Mutations in a nanobody against a DUF6894 domain-containing protein

The target was a DUF6894 domain-containing protein from Hyphomicrobiales.

Target sequence: MPRYFFHVRDGTDMPDDTGTELPDDNAARTEAVVLSGGLLKDLGGDFWTGSDWLMQVVRDDGKEVCELKFSANTAEAVS

Starting nanobody, numbered sequentially along the chain: QVQLQESGGGLVQAGGSLRLSCAASGRTAYSTVMGWFRQAPGKEREFVTAIDKIYDTTNYADSVKGRFTISRDNAKNTAYLQMNSLKPEDTAVYYCAGRMFYISTDESAYKYWGQGTQVTVSS

Computed backbone of the complex, before any changes:
Amino acid sequence: MPRYFFHVRDGTDMPDDTGTELPDDNAARTEAVVLSGGLLKDLGGDFWTGSDWLMQVVRDDGKEVCELKFSANTAEAVS
Amino acid sequence: QVQLQESGGGLVQAGGSLRLSCAASGRTAYSTVMGWFRQAPGKEREFVTAIDKIYDTTNYADSVKGRFTISRDNAKNTAYLQMNSLKPEDTAVYYCAGRMFYISTDESAYKYWGQGTQVTVSS
Repeated sequence: MPRYFFHVRDGTDMPDDTGTELPDDNAARTEAVVLSGGLLKDLGGDFWTGSDWLMQVVRDDGKEVCELKFSANTAEAVS
Repeated sequence: QVQLQESGGGLVQAGGSLRLSCAASGRTAYSTVMGWFRQAPGKEREFVTAIDKIYDTTNYADSVKGRFTISRDNAKNTAYLQMNSLKPEDTAVYYCAGRMFYISTDESAYKYWGQGTQVTVSS
């Protein structure tokens, strides 16, 4: 099975140095949603204080399988 | 800088109980897996247990199954190890460890470590 790495970037790089084996790219994309959802759930309000939140999924041969980007804007007036 | 903080170690008689705590802060709070390893005198450090907060799964070494229970409090970023029916062979320094994703029994897979807390079980 290919090995996939789930790198996180939220203004600071949080590389996945180990990775995990998954059957295929579809499994990796599904896993990325599960892992990112779990991490974002625990951020709560801290999400709003930082940069965009990214998870980059890379296969062991270097292919970028997908990138999840989580960003939001407040409805604040611009002065 | 060490950002995993263990507490709760001590001396207890065989058959007794102890509860260890491991608090994560800063970068270590990204650890979706928290666990415990232990090192007895003259032995290599060995896996005890770990908990995965994404999948709500646990893994226990065979030597502690049924006696030890790992749990977590997400609001405090803290894992707990309840140790019951303690035996003299449980005597060791217990280390909290953390990693980003997926439980592993291999200590080299864990990026973050506490300082260790001594547990001594007298016969």

All structures and binding changes here came from computational prediction, not from measurement.

The first variant combined Arg99Lys and Glu107Ser in CDR3. Arg99 had hydrogen-bonded to the target's Thr18, while Glu107 had no stable contact. The pair was a better predicted binder and became the working design. Lys99 kept the hydrogen bond and Ser107 stayed off the target, so the contacts did not explain the gain or show which mutation supplied it.

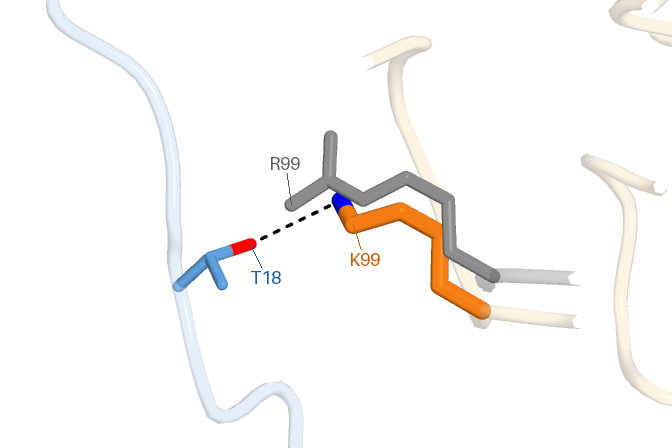
Arg99Lys beside the target's Thr18, with the old side chain in gray, the new one in orange and target residues in blue. Dashes in these pictures mark polar contacts in a single prediction; the text follows the consensus of the predictions, so the two can differ.

Ser31Ile in CDR1 and Asp52Ser in CDR2 replaced residues with no lasting hold on the target. Predicted binding was about the same, and neither was kept. The new side chains made no steady contacts either. Nearby, the binder's Ala29 settled against target Asp42 and Leu43, and Arg27 traded a hydrogen bond to target Thr12 for a salt bridge to Asp10, but Thr32 lost target Leu39.

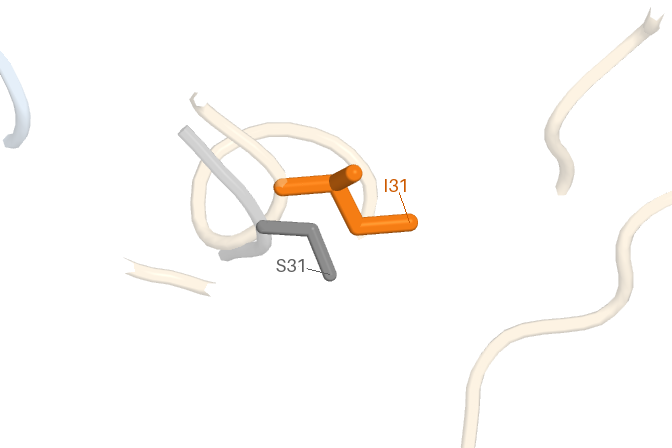
Ser31Ile, with no target residue close enough to draw.

Tyr55Phe in CDR2 came with Lys111Arg in CDR3. Tyr55 had hydrogen-bonded to Glu31 and rested against Val34 on the target's helix, and Lys111 had formed a salt bridge with target Asp17. The variant was computed to be neutral and was set aside. Phe55 lost the hydrogen bond but lay against Val34 and Leu35, while Arg111 kept the salt bridge and reached target Pro15. The ring at 55 may have mattered more than its hydroxyl, though Arg111 could have masked a loss.

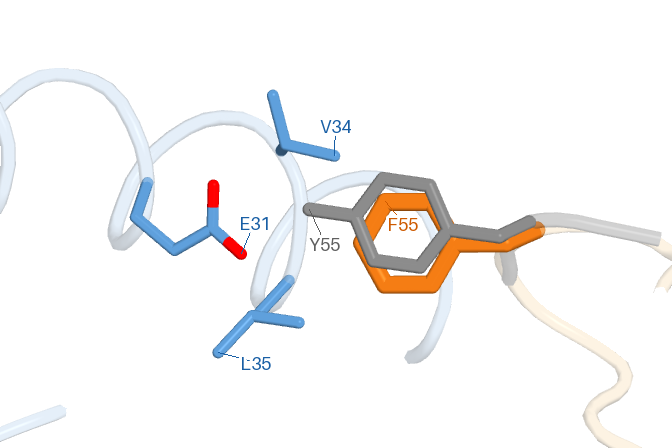
Tyr55Phe with the target's Glu31, Val34 and Leu35.

Next came Tyr30Ile in CDR1 with Tyr55Asp. Tyr30 had nestled among the target's Val8, Met14, Leu39 and Trp53, hydrogen-bonding to Asp10 and Trp53, while Tyr55 held Glu31 and Val34. This was a far poorer predicted binder. Ile30 retained only Met14, and Asp55 had no steady partner. Isoleucine probably lacked the reach and polar tip the site used, and aspartate may have been repelled by Glu31, but their effects could not be separated.

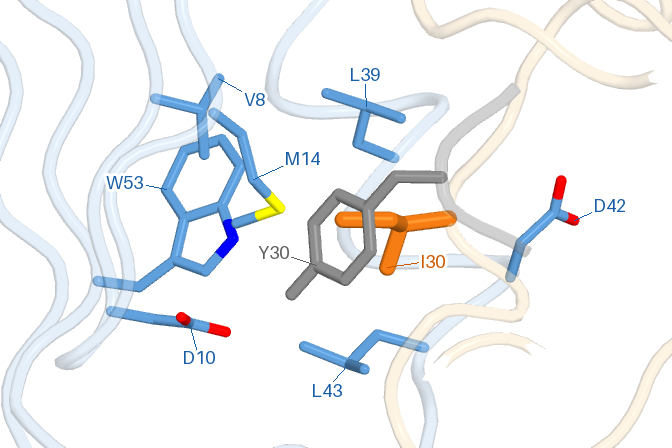
Tyr30Ile with the target's Val8, Asp10, Met14, Leu39 and Trp53 among the residues drawn.

Tyr30His was paired with Tyr102Phe in CDR3. Tyr30 had occupied the site around target Met14 and Trp53, and Tyr102 had touched target Thr20 and Glu31, hydrogen-bonding to the latter. The combination was expected to reduce affinity. His30 kept only Met14. Phe102 gave up the hydrogen bond but contacted the target's Phe6, Thr20, Glu31 and Leu35. The smaller ring at 30 seemed the likelier cause, although the missing hydroxyl at 102 may have contributed.

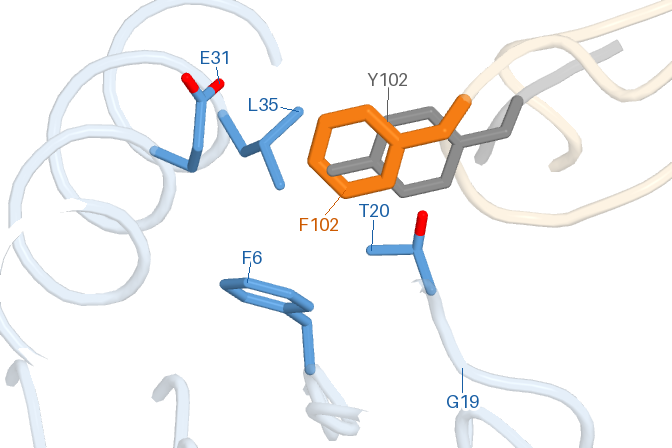
Tyr102Phe with the target's Phe6, Gly19, Thr20, Glu31 and Leu35.

Tyr55Asn and Phe101Asn replaced the CDR2 tyrosine at target Glu31 and Val34 and a CDR3 ring that had pressed against target Phe6, Leu35 and Leu39. Together they were computed to be highly unfavorable. The nanobody could no longer be placed reliably on the target, leaving no contacts to interpret. Small polar amides were presumably poor substitutes for rings covering hydrophobic surface.

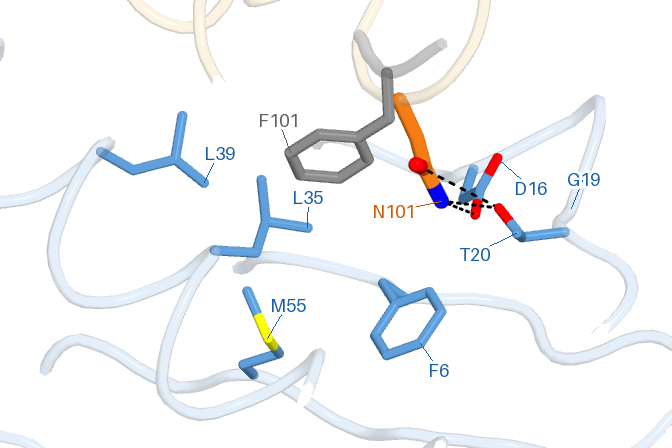
Phe101Asn with nearby target residues, including Phe6, Leu35 and Leu39.

Thr57Ser removed a methyl group from a CDR2 residue that had no regular target partner. It was expected to make little difference and was not adopted. Ser57 also stayed clear of the target, suggesting that the methyl did little for the interface.

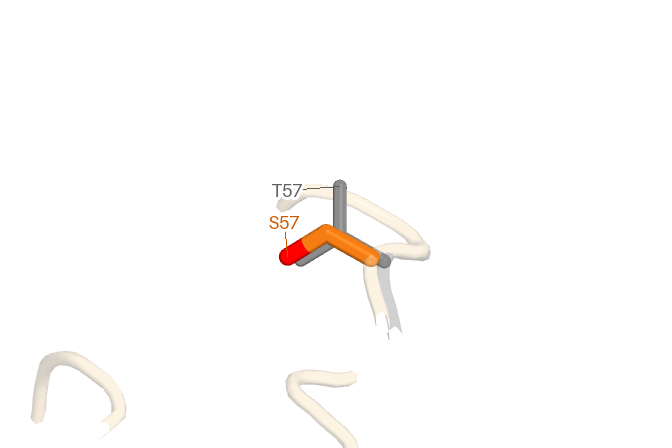
Thr57Ser, with no target residue within drawing range.

Another variant joined Ile54Val in CDR2 to Phe101Glu. Ile54 had leaned on Leu35 and Gly38 of the target's helix, and Phe101 on Phe6, Leu35 and Leu39. These mutations were expected to hurt binding severely, and no trustworthy binding arrangement emerged. Putting a charge into a hydrophobic patch was plausibly the larger problem, though the shorter valine was never tested separately.

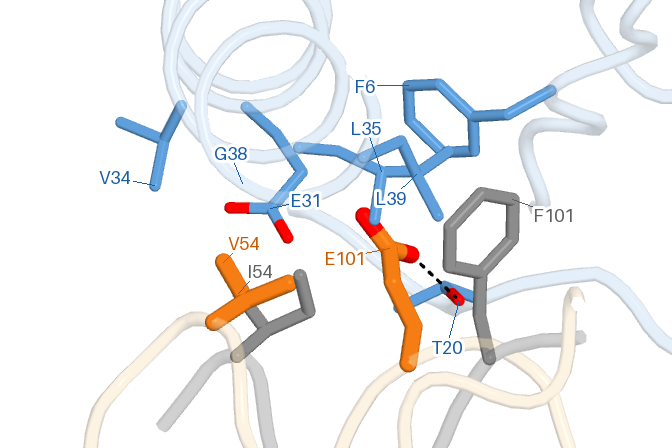
Phe101Glu and Ile54Val with target residues including Phe6, Leu35, Gly38 and Leu39.

Lys99Ser, made alone, changed the residue that hydrogen-bonded to Thr18 in a target loop. It gave a poorer predicted binder. Ser99 had no persistent contact, probably because it was too short to span the gap that lysine and the original arginine had crossed.

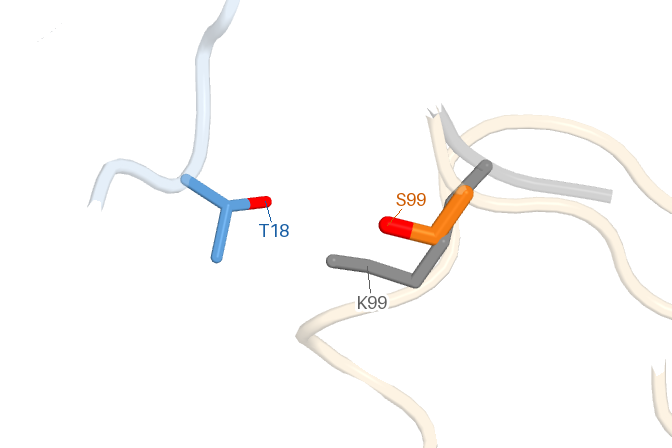
Lys99Ser beside the target's Thr18.

Tyr30Arg was tried with the reversion Lys99Arg. Tyr30 had supplied hydrophobic contact and hydrogen bonds to target Asp10 and Trp53, and Lys99 the bond to Thr18. The pair was computed to be unfavorable. Arg30 formed a salt bridge with Asp10 and kept Met14 but lost Val8, Leu39 and Trp53, while Arg99 only grazed target Thr18 and Gly19. The new charge pair apparently could not cover the combined losses.

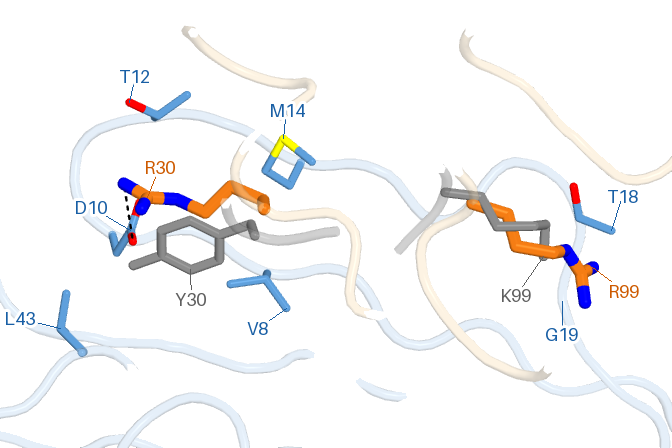
Tyr30Arg and Lys99Arg with target residues including Val8, Asp10, Met14, Thr18 and Gly19.

Arg27Lys altered a CDR1 residue that had hydrogen-bonded to target Thr12 and lain along Thr12 and Met14. Expected affinity was essentially unchanged, so arginine stayed. Lys27 still touched Thr12 and formed a salt bridge with Asp10, which suggested that either long, positive side chain could suit this target loop.

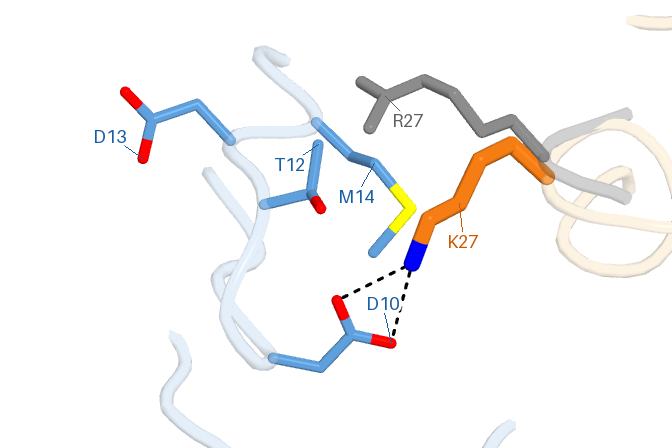
Arg27Lys with the target's Asp10, Thr12, Asp13 and Met14.

Lys99Thr and Tyr102Lys changed the CDR3 residues that hydrogen-bonded to target Thr18 and Glu31, respectively. The result was a much poorer predicted binder, with no dependable model of the complex. Threonine may have fallen short of Thr18, as serine had, and lysine lacked the flat ring that had rested on Thr20 and Glu31. Either or both could have been responsible.

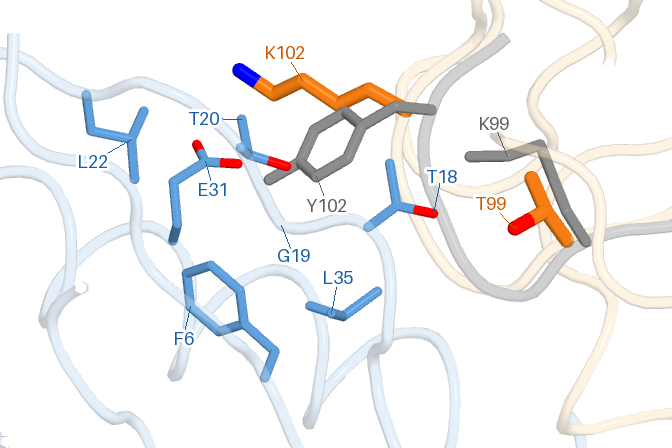
Tyr102Lys and Lys99Thr with target residues including Phe6, Thr18, Thr20, Glu31 and Leu35.

Ser31Thr added a methyl group to a CDR1 residue with no consistent target contact. It was expected to enhance affinity and was carried into the working design. Thr31 itself stayed off the target, but the binder's Ala29 gained Asp42 and Leu43, and Arg27 swapped its Thr12 hydrogen bond for a salt bridge to Asp10. Threonine may have influenced the loop's shape. However, the same gains had appeared with Ser31Ile and Asp52Ser, alongside a lost Thr32 contact and with no predicted benefit, so they were an incomplete explanation.

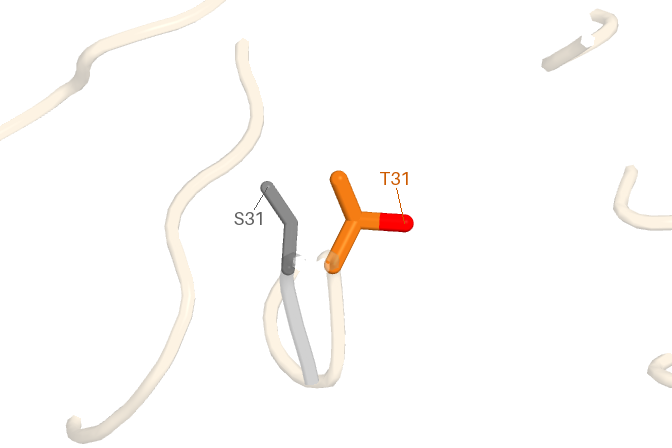
Ser31Thr, with no target residue near enough to show.

Tyr30Lys was then made on this background, where Tyr30 hydrogen-bonded to target Asp10 and Trp53 and sat against Met14, Leu39 and Leu43. It was expected to hurt binding. Lys30 formed a salt bridge with Asp10 and kept Met14, but the other contacts went, as did those just gained by the binder's Arg27 and Ala29. Contacts picked up in CDR3 did not appear to compensate. Tyrosine's broad ring and hydroxyl probably fitted this partly hydrophobic site better than a flexible, charged chain.

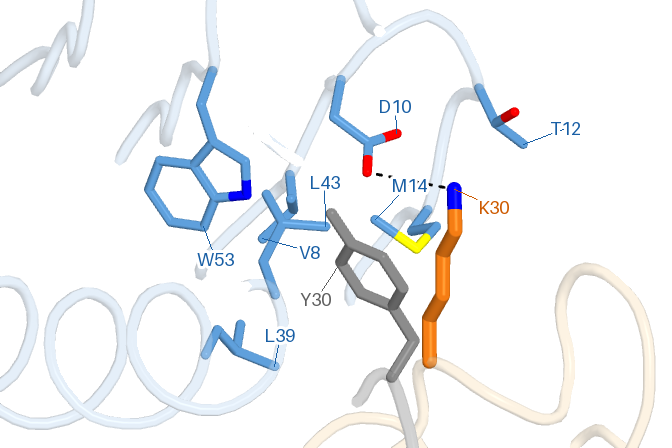
Tyr30Lys with target residues including Asp10, Met14, Leu39, Leu43 and Trp53.

Tyr30Lys was also combined with Tyr55Leu, replacing both the tyrosine at target Asp10 and Trp53 and the one at Glu31 and Val34. This was expected to reduce affinity sharply. Lys30 held only Met14, and Leu55 merely brushed Val34 and Leu35. Since the predicted loss exceeded that of Tyr30Lys alone, leucine appeared to add a cost on this background. With phenylalanine tolerated earlier, that suggested position 55 needed an aromatic ring and not just hydrophobicity.

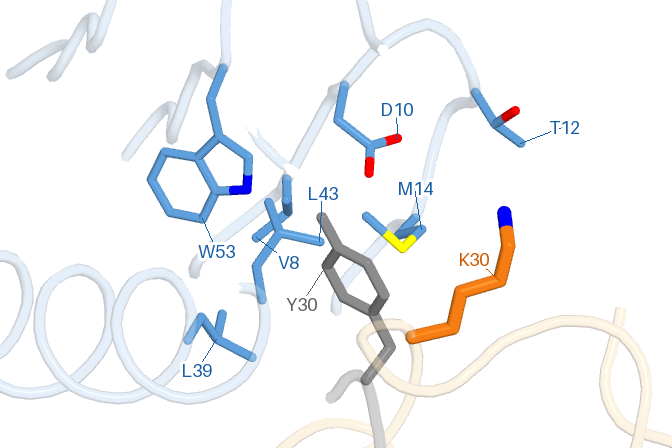
Tyr30Lys in the variant that also carried Tyr55Leu, with target residues including Asp10, Met14 and Trp53.

Tyr102Ser removed a ring that, in the working design, covered the target's Phe6, Gly19, Thr20 and Leu35 and hydrogen-bonded to Glu31. It was computed to be unfavorable. Ser102 made a hydrogen bond to Thr20 but lost the rest, and the binder's Thr32 let go of target Leu39. A hydroxyl alone seemed unable to replace the ring's surface and reach.

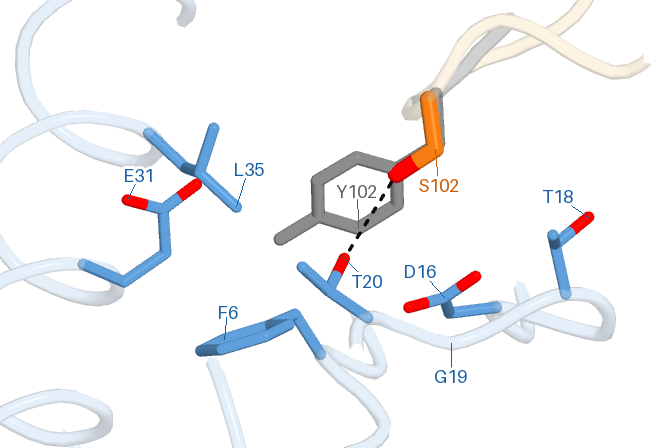
Tyr102Ser with target residues including Phe6, Gly19, Thr20, Glu31 and Leu35.

The best design overall carried Ser31Thr, Arg99Lys and Glu107Ser. It was a far better predicted binder than the starting nanobody, and its interface was modelled with confidence.

Final sequence: QVQLQESGGGLVQAGGSLRLSCAASGRTAYTTVMGWFRQAPGKEREFVTAIDKIYDTTNYADSVKGRFTISRDNAKNTAYLQMNSLKPEDTAVYYCAGKMFYISTDSSAYKYWGQGTQVTVSS

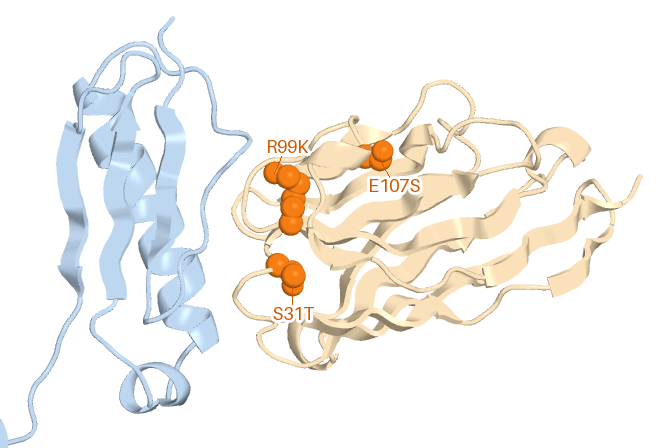
The whole final complex, with the target in pale blue, the binder in pale orange and side chains that differ from the start as orange spheres.

For this target, the predictions favored aromatic side chains across the hydrophobic face of its helix and neighboring strands, with polar contacts around them. The binder's Tyr30 reached Met14, Leu39 and Leu43 while hydrogen-bonding to Asp10 and Trp53, and every variant replacing it fared worse. Phe101 covered target Phe6, Val8, Leu35, Leu39 and Met55, and Tyr102 and Tyr55 added rings that also bonded to Glu31. The evidence for Phe101 and Tyr55 came only from paired mutations. The binder's Ile54 and Met100 supplied further hydrophobic contact, and its Lys53 paired with target Asp42.

The models also favored a long hydrogen-bond donor at binder position 99 to reach Thr18, accepted arginine or lysine at 27 near Asp10, and preferred threonine to serine at 31, just outside the interface. They argued against small, aliphatic or charged replacements for the aromatic residues, even where the replacement offered a new salt bridge or hydrogen bond.